Reshaping a nanobody against a Bacteroidales UPF0102 protein

The binder, a nanobody, covers one side of a helix and the neighbouring strands and loops of its target, the UPF0102 protein SAMN06298214_1914 from Bacteroidales. All structures and binding effects here are computed, and none is measured.

Target: MRTDRATVGRKGEEEASSYLARLGHRILARNWRNGHLELDIITLLGNELHIVEVKSRVAPVMAEPEQNVRRDKQRRMVAAANAFLRSADRKGLPADLEIIFDVMSVVFFGTGADFEIEYYPNAFIPLYA

Starting binder: QVQLVESGGGLVQPGGSLRLSCVDSRSLISKATMNWYRQAPGKERELVAALYPNGGTRYADSVKGRFTISRDNAKNTVYLQMRDLKPEDTAVYYCNLIDPRRSDDDPWGQGTQVTVSS

Co-folded model of the target and the binder:
């Protein structure tokens, strides 16, 4: 696989989306944007709306634990989720949604298509400041 | 081909307990999402419990507080501990593995019958 960031990111989101679908999620949107606000993957599982952040990387990985989302990113994700809920894309979804913030790590090995996913549902609970 | 083998089903009275087991010959349990599904006659297969690699769990509302999913990586086994069983829990129970390294082969077991009857 090519190692440039755009290619790795795109491939990671593809594998993440497929994995979520295999887990029973209905994919509502990928790369959702509203102004400066962005969300990687939005899914529905029962009455749960999952906001999934995808972290794509090429081995070897020497960084901190994959499941952490920095507080400033958490705030942007919450803002984006609220914008989604106010948008036309909210139409037709269950009235009693529970909003869940997930992290998915996709690590690619070598230049081939080999990868490994680690999925962290409910990775953080937003804190009000 | 990966084989998942369920066991531990049987006939039990209402209020009773059973522990189902699912053994994975490929030793993928520690890395995979493991699911228990059930299917009653004439109904669609439904998710009962899921266990994610990081230890997170998800349960169907009908079984919350009564069923517990767990794994023992050393034995390559996933368990479904069922307590306070009810007639509506009667079904064939299946385990299923979602492989985090592949997108085209999510194996299922052959199922184990659970019957709750007075």
């Amino acid at each position: 696989m090519r190692t440039d960031r755009a290619t790795v990111g795109r491939k990671g989101e593809e594998e993440a989306s497929s994995y979520l679908a295999r887990l029973g999620h209905r994919i509502l949107a990928r790369n959702w944007r509203n102004g400066h606000l962005e969300l990687d993957i939005i899914t529905l599982l029962g009455n749960e709306l999952h906001i999934v952040e995808v972290k794509s990387r090429v081995a070897p990985v020497m960084a901190e634990p994959e499941q952490n989302v920095r507080r400033d990113k958490q705030r942007r994700m919450v803002a984006a989720a609220n914008a989604f809920l106010r948008s036309a894309d909210r139409k037709g979804l269950p009235a009693d949604l529970e909003i869940i913030f997930d992290v998915m790590s996709v690590v690619f090995f070598g230049t081939g298509a080999d990868f490994e996913i680690e999925y962290y549902p409910n990775a953080f609970i937003p804190l009000y400041a | 081909q990966v084989q998942l083998v369920e066991s531990g089903g049987g006939l039990v009275q209402p209020g009773g307990s059973l522990r189902l087991s699912c053994v994975d010959s490929r030793s993928l349990i520690s890395k995979a999402t493991m699911n228990w599904y059930r299917q009653a006659p004439g109904k669609e297969r439904e998710l009962v419990a899921a266990l994610y690699p990081n230890g997170g769990t998800r349960y169907a509302d009908s079984v919350k507080g009564r069923f517990t999913i767990s794994r023992d990586n050393a034995k390559n086994t996933v368990y479904l501990q069922m307590r306070d069983l009810k007639p509506e829990d009667t079904a064939v129970y299946y385990c299923n593995l979602i492989d985090p390294r592949r997108s085209d082969d999510d194996p299922w077991g052959q199922g184990t019958q659970v019957t709750v009857s007075s």

Residues are numbered sequentially along each chain, without an antibody numbering scheme. Every mutation is in the binder, and each mutant is compared with its parent, the best design so far.

1. Problem: How do Asn54Lys and Ile98Glu together affect affinity? Solution: Predicted affinity decreases, and the parent stays. Asn54 in CDR2 only grazes the target, but Ile98 in CDR3 rests on the target's Tyr19, Arg22 and Leu23. The mutant has no reliable pose. Burying a charge on this largely greasy patch may be costly, though either mutation could be responsible.

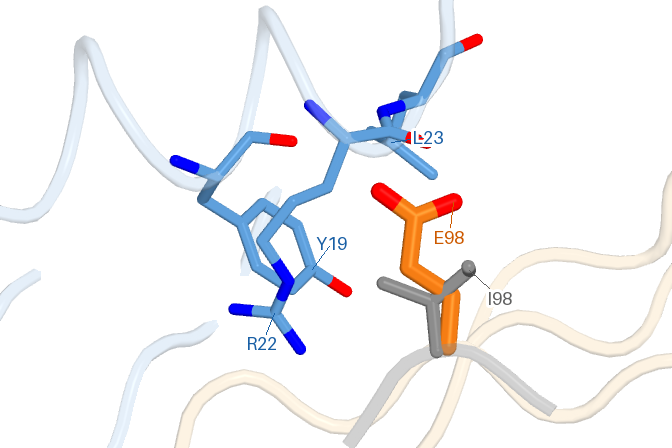
Ile98Glu, overlaid on the parent's pose, near target Tyr19, Arg22 and Leu23, with the old side chain gray, the new one orange and target residues blue. Each close-up shows one of several predicted models, with close polar atoms joined by dashes; the text goes by what most predictions agree on, which may be fewer bonds.

2. Problem: Should I worry about Ser103Asn? Solution: Yes, binding is predicted to worsen. Ser103 in CDR3 merely brushes the target's Glu15, Ser18 and Arg22, and the mutant cannot be placed with confidence. Such faint contacts do not explain the loss. Ser103 stays.

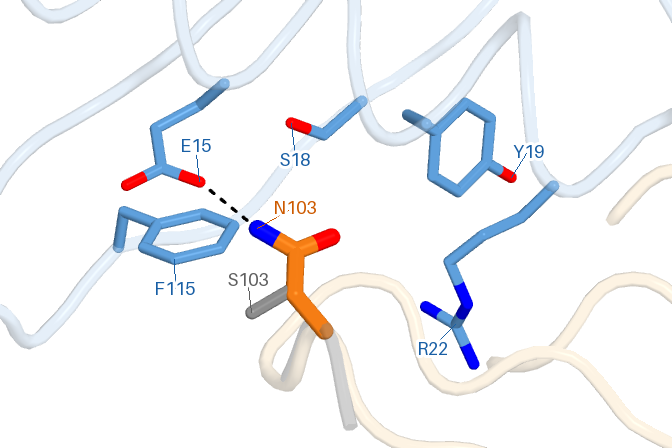
Ser103Asn near target Glu15, Ser18 and Arg22.

3. Problem: Should I expect Asp99Ser with Arg102Ser to change binding? Solution: Yes, for the better in the model. In CDR3, position 99 keeps its backbone hydrogen bond to target Arg22. Position 102 gives up its own and instead lies against target Phe115, hydrogen bonding to its backbone through both main chain and side chain. This may anchor the loop, though neither mutation is tested alone. Both carry forward.

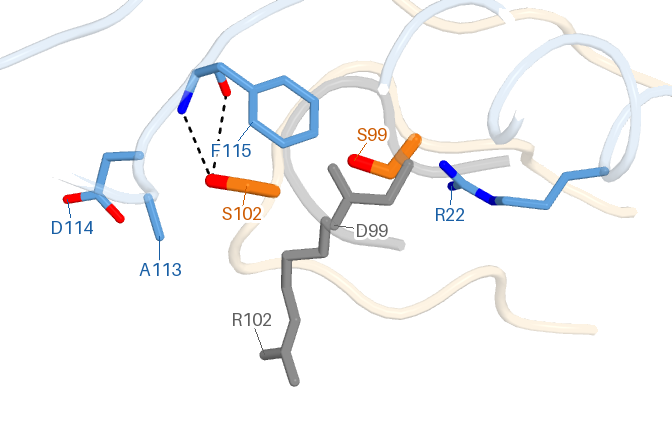
Asp99Ser and Arg102Ser with target Arg22, Asp114 and Phe115.

4. Problem: Can I order Arg58Tyr without losing binding? Solution: Yes, predicted binding improves greatly. Arg58 in CDR2 forms a salt bridge with target Glu48, and both touches and hydrogen bonds to target Leu45. Tyrosine trades the polar links for packing against both, suggesting that a broad ring suits this spot better than a flexible charge. Elsewhere, binder Ser102 gains contact with target Asp114, while binder Thr33 loses a hydrogen bond to target Tyr19 and binder Pro100 its packing against target Ile117. Tyr58 joins the parent.

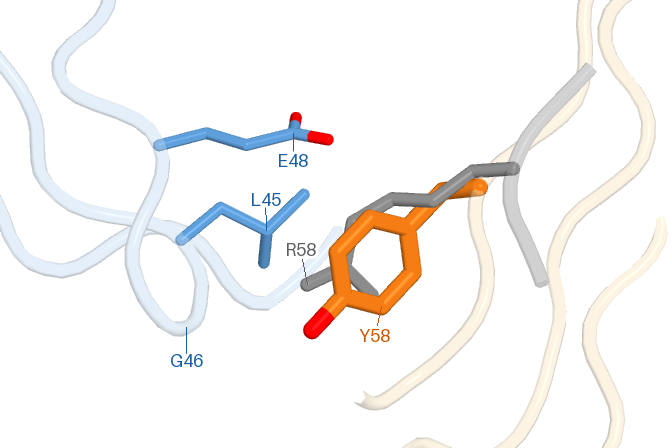
Arg58Tyr beside target Leu45 and Glu48.

5. Problem: Is Tyr52Ala an upgrade or a downgrade? Solution: A large predicted downgrade. Tyr52 in CDR2 lies against the target's Tyr119 and Pro121, and the mutant finds no dependable pose. A methyl group probably cannot replace the ring's contact with these residues. Tyr52 stays.

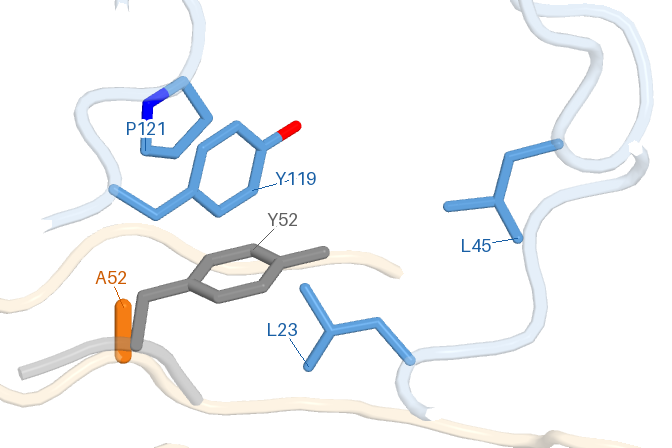
Tyr52Ala, overlaid on the parent's pose, near target Tyr119 and Pro121.

6. Problem: What do Lys31Thr and Ser102Asp do to affinity? Solution: Predicted affinity falls sharply, so neither is kept. Lys31 in CDR1 has no lasting contact in the parent, whereas Ser102 sits against target Asp114 and Phe115. No trustworthy pose emerges. Aspartate may be repelled by Asp114, but its effect is not isolated.

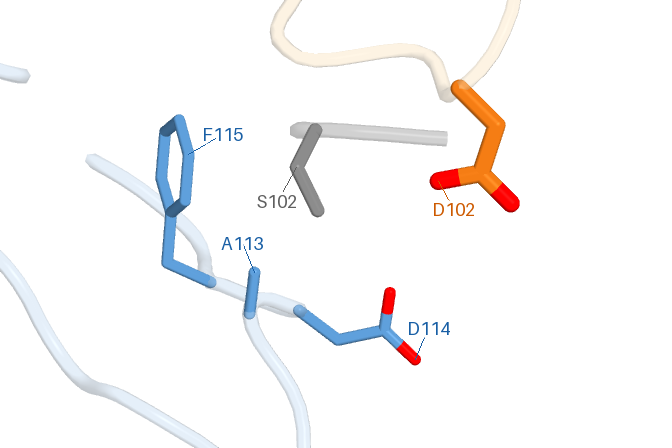
Ser102Asp, overlaid on the parent's pose, near target Asp114 and Phe115.

7. Problem: Is Ile98Val with Ser102Tyr cause for concern? Solution: No, predicted binding is about the same, and the parent stays. Valine reaches the same target helix residues as isoleucine. Tyr102 still touches target Phe115 but loses the hydrogen bonds and the contact with target Asp114. Those bonds seem dispensable here, unless valine offsets their loss.

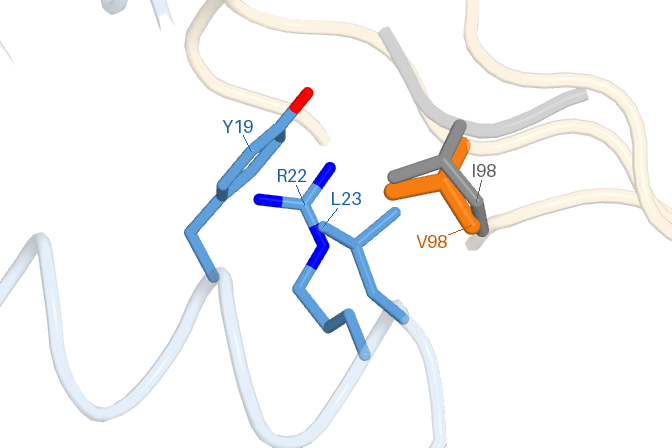
Ile98Val against target Tyr19, Arg22 and Leu23.

8. Problem: Will Pro100Trp leave binding intact or change it? Solution: It is predicted to change it, much for the worse. Pro100 in CDR3 makes a main-chain hydrogen bond with the backbone of target Ile117. The mutant's pose is uncertain, and tryptophan may be too bulky for so close an approach. Pro100 stays.

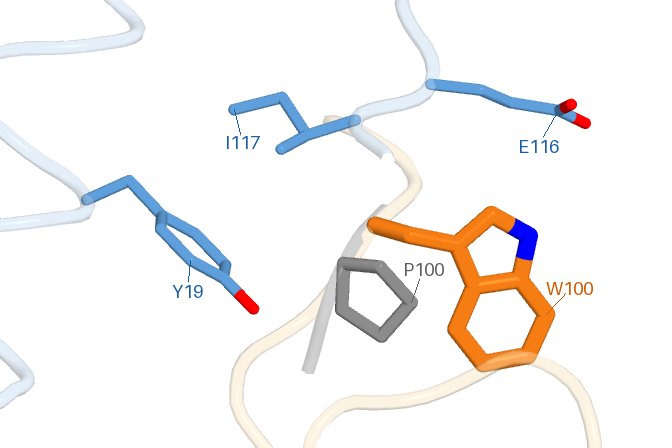
Pro100Trp near target Tyr19, Glu116 and Ile117.

9. Problem: Can I order Tyr52Pro with Pro100Thr and keep binding? Solution: No, predicted binding drops, so both are discarded. Pro52 touches target Pro121 but loses Tyr119. Thr100 keeps the bond to target Ile117 and adds contact with Tyr19, while binder Asn54 gains contacts with target Tyr119 and Tyr120. These additions may not repay the missing ring, though either mutation could carry the cost.

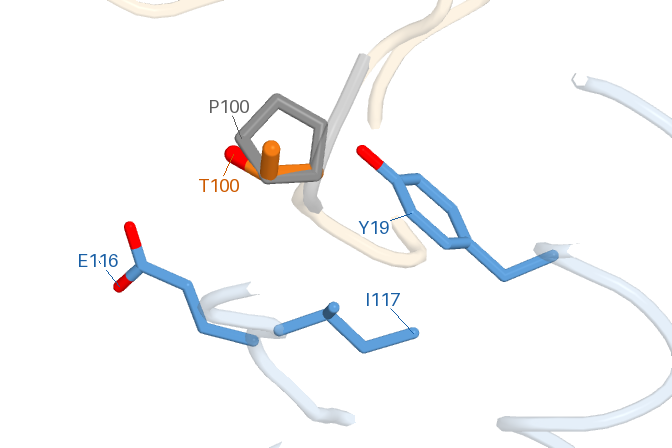
Pro100Thr near target Tyr19 and Ile117.

10. Problem: Is Asn35Glu with Arg101Ile a step up or down? Solution: A long step down in the model, and the parent stays. Asn35 in CDR1 scarcely reaches target Arg22, while Arg101 in CDR3 lies along target Glu116. The mutant has no convincing pose. Losing a positive charge beside that glutamate may hurt, as may the new charge at 35.

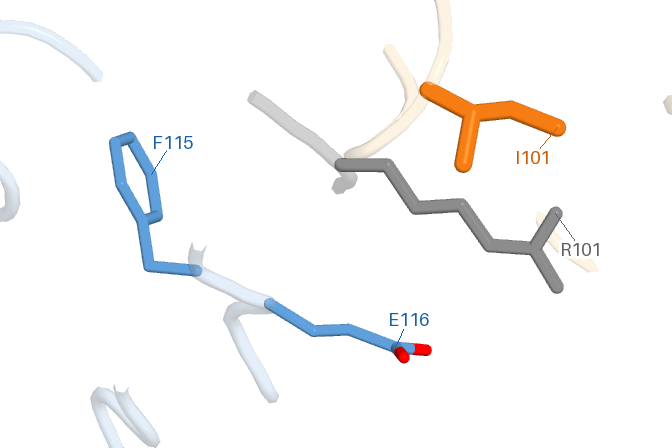
Arg101Ile, overlaid on the parent's pose, near target Phe115 and Glu116.

11. Problem: What is the effect of Arg101Tyr with Asp106His? Solution: Predicted affinity decreases steeply, and neither is kept. In the parent, Arg101 meets target Glu116, and Asp106 in CDR3 forms a salt bridge with target Arg22. No pose is well supported afterwards. Removing two complementary charges is a plausible cause, with the share of each unknown.

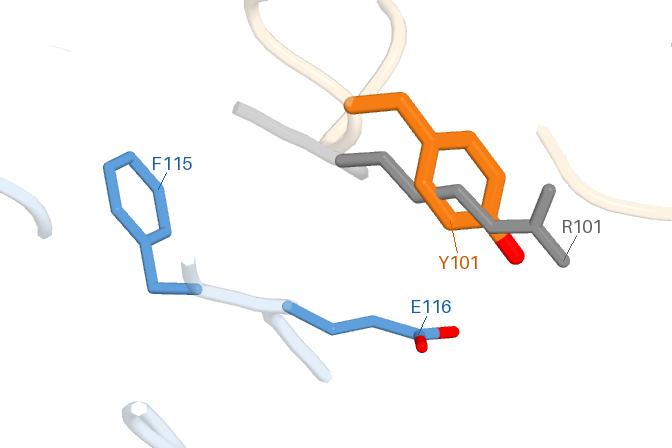
Arg101Tyr, overlaid on the parent's pose, near target Phe115 and Glu116.

12. Problem: Should Asn54Lys with Ser99Gln worry me? Solution: No, it seems to leave modelled binding alone, and the parent stays. Lys54 rests on target Tyr120, which asparagine only skims, and Gln99 keeps the backbone bond to target Arg22. The binder's framework gains contacts with target Leu45 and Asn47, while its Ser102 loses target Asp114. Tolerance of Lys54 here points toward Ile98Glu as the trouble in the first mutant.

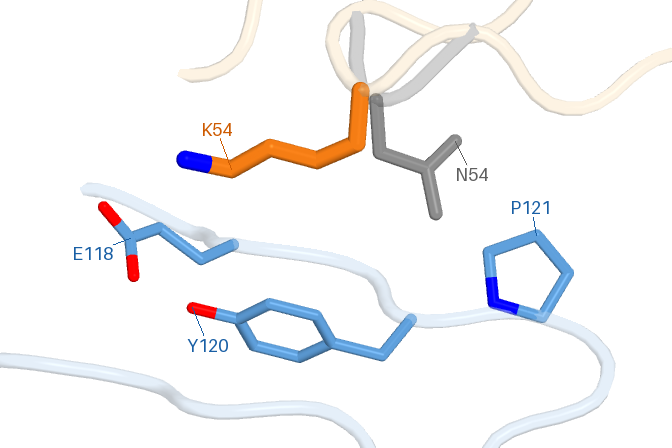
Asn54Lys near target Tyr120 and Pro121.

13. Problem: Would Thr33Asn with Asp106Glu alter binding? Solution: Yes, for the worse in the prediction, so neither carries forward. Position 33 in CDR1 trades packing against target Leu23 for a hydrogen bond to Tyr19. Glu106 loses the salt bridge to target Arg22 despite keeping the charge, so length may matter. Binder Tyr37 gains bonds to the helix, but Ser99 and Ser102 lose their main-chain bonds, suggesting that CDR3 shifts.

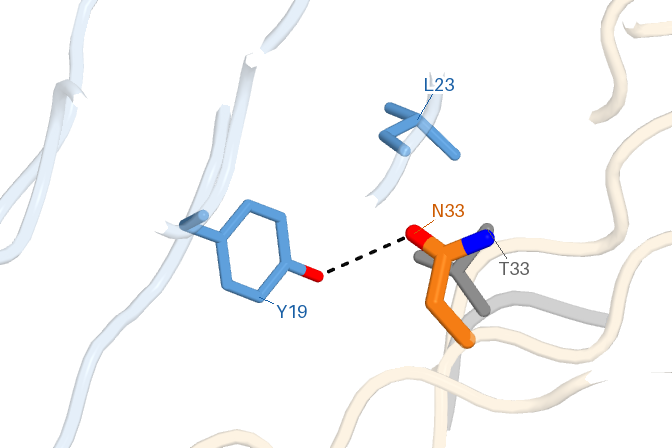
Thr33Asn near target Tyr19 and Leu23.

14. Problem: Can I order Thr33Val with Ile98Val without losing binding? Solution: Yes, binding is expected to improve. Position 33 still meets target Leu23, and position 98 still meets target Tyr19, Arg22 and Leu23, so the contacts alone do not explain the gain. Swapping threonine's hydroxyl for a methyl may suit the leucine, but neither mutation is isolated. Both enter the parent.

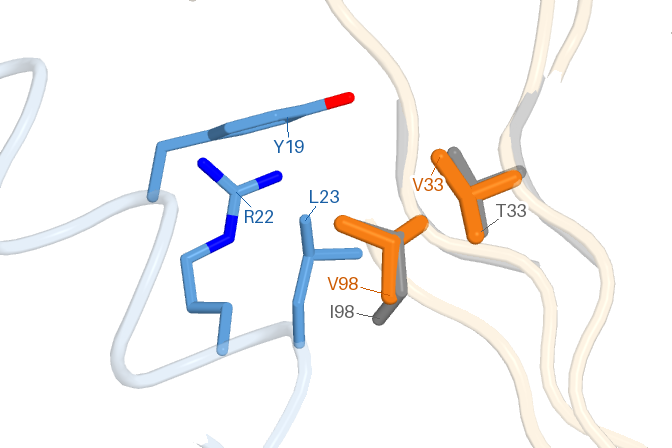
Thr33Val and Ile98Val against target Tyr19, Arg22 and Leu23.

15. Problem: Is Pro100Gly an upgrade or a downgrade? Solution: Neither; it is a predicted sideways move. Glycine keeps the main-chain bond to target Ile117, so proline's ring appears unnecessary. Binder Arg101 loses the salt bridge it makes to target Glu116 in this parent, at no evident cost. Pro100 stays.

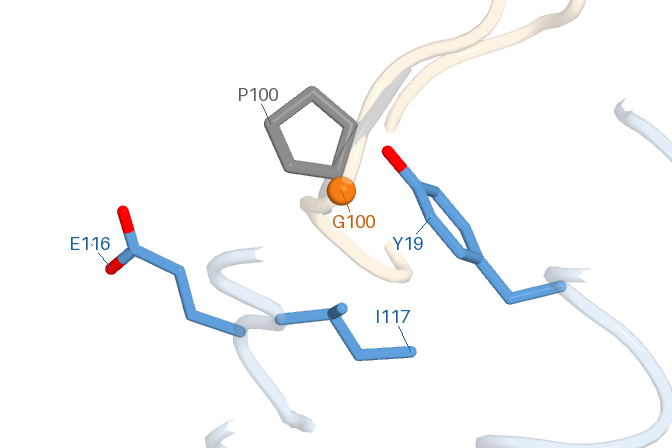
Pro100Gly near target Glu116 and Ile117.

16. Problem: How does Tyr58Arg affect affinity? Solution: Predicted affinity decreases. Arginine still touches target Leu45 and restores the salt bridge to Glu48, while binder Arg101 loses its bridge to target Glu116. The reversal supports the idea that ring packing is worth more at 58 than a charge pair. Tyr58 stays.

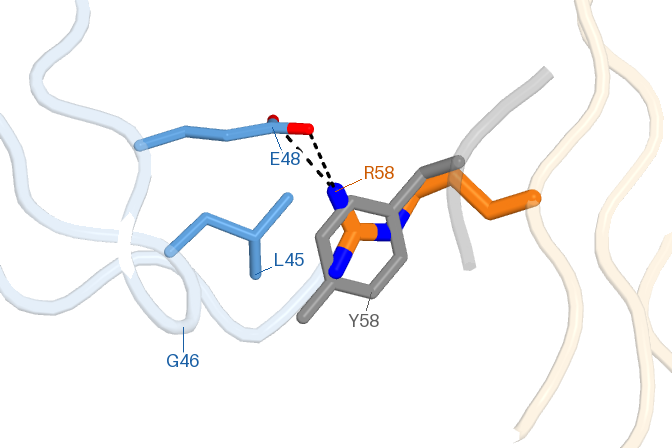
Tyr58Arg beside target Leu45 and Glu48.

17. Problem: Should I worry about Ser99Val with Pro100Ile? Solution: Yes, binding is predicted to worsen greatly, and the parent stays. The backbone bonds to target Arg22 and Ile117 both survive, so the contacts offer no explanation. Two adjacent beta-branched side chains might strain or crowd the loop.

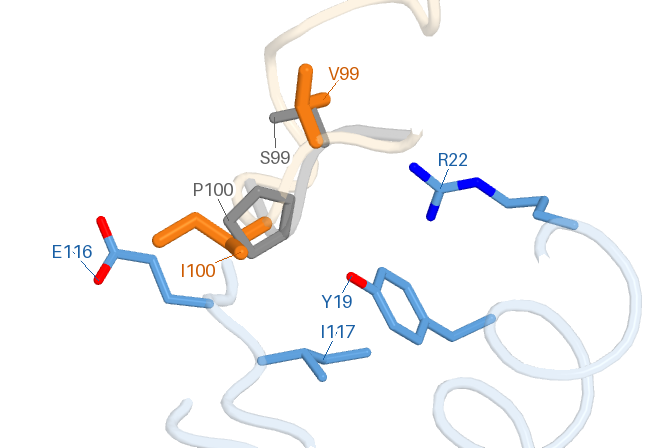
Ser99Val and Pro100Ile near target Arg22 and Ile117.

The best design is mutant 14, carrying Thr33Val, Arg58Tyr, Ile98Val, Asp99Ser and Arg102Ser. It is predicted to bind far better than the starting binder, with a confidently modelled interface.

Final binder: QVQLVESGGGLVQPGGSLRLSCVDSRSLISKAVMNWYRQAPGKERELVAALYPNGGTYYADSVKGRFTISRDNAKNTVYLQMRDLKPEDTAVYYCNLVSPRSSDDDPWGQGTQVTVSS

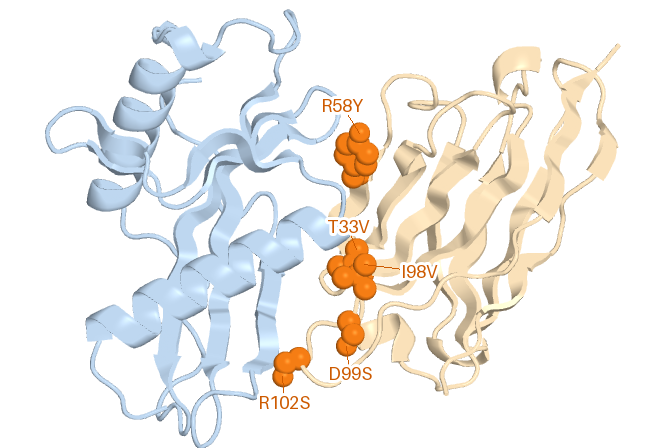
The whole final complex, with the target pale blue, the binder pale orange and side chains that differ from the start as orange spheres.

What does this target want from a binder? The predictions most clearly favor two tyrosines in CDR2, with Tyr52 against the target's Tyr119 and Pro121 and Tyr58 against its Leu45 and Glu48. On the target helix around Leu23, they favor compact hydrophobic residues at binder positions 33 and 98.

In CDR3, the favored design has serine at 99 and 102 and proline at 100, where glycine does about as well. Their backbones bond to target Arg22, Phe115 and Ile117, respectively. Binder Arg101 and Asp106 complement target Glu116 and Arg22, though they are only ever changed in paired mutations.

The predictions argue against alanine at binder position 52, arginine at 58, tryptophan at 100 and asparagine at 103. Less certainly, because the evidence comes from pairs, they discourage acidic residues at 98 or 102 and beta-branched residues at 99 and 100.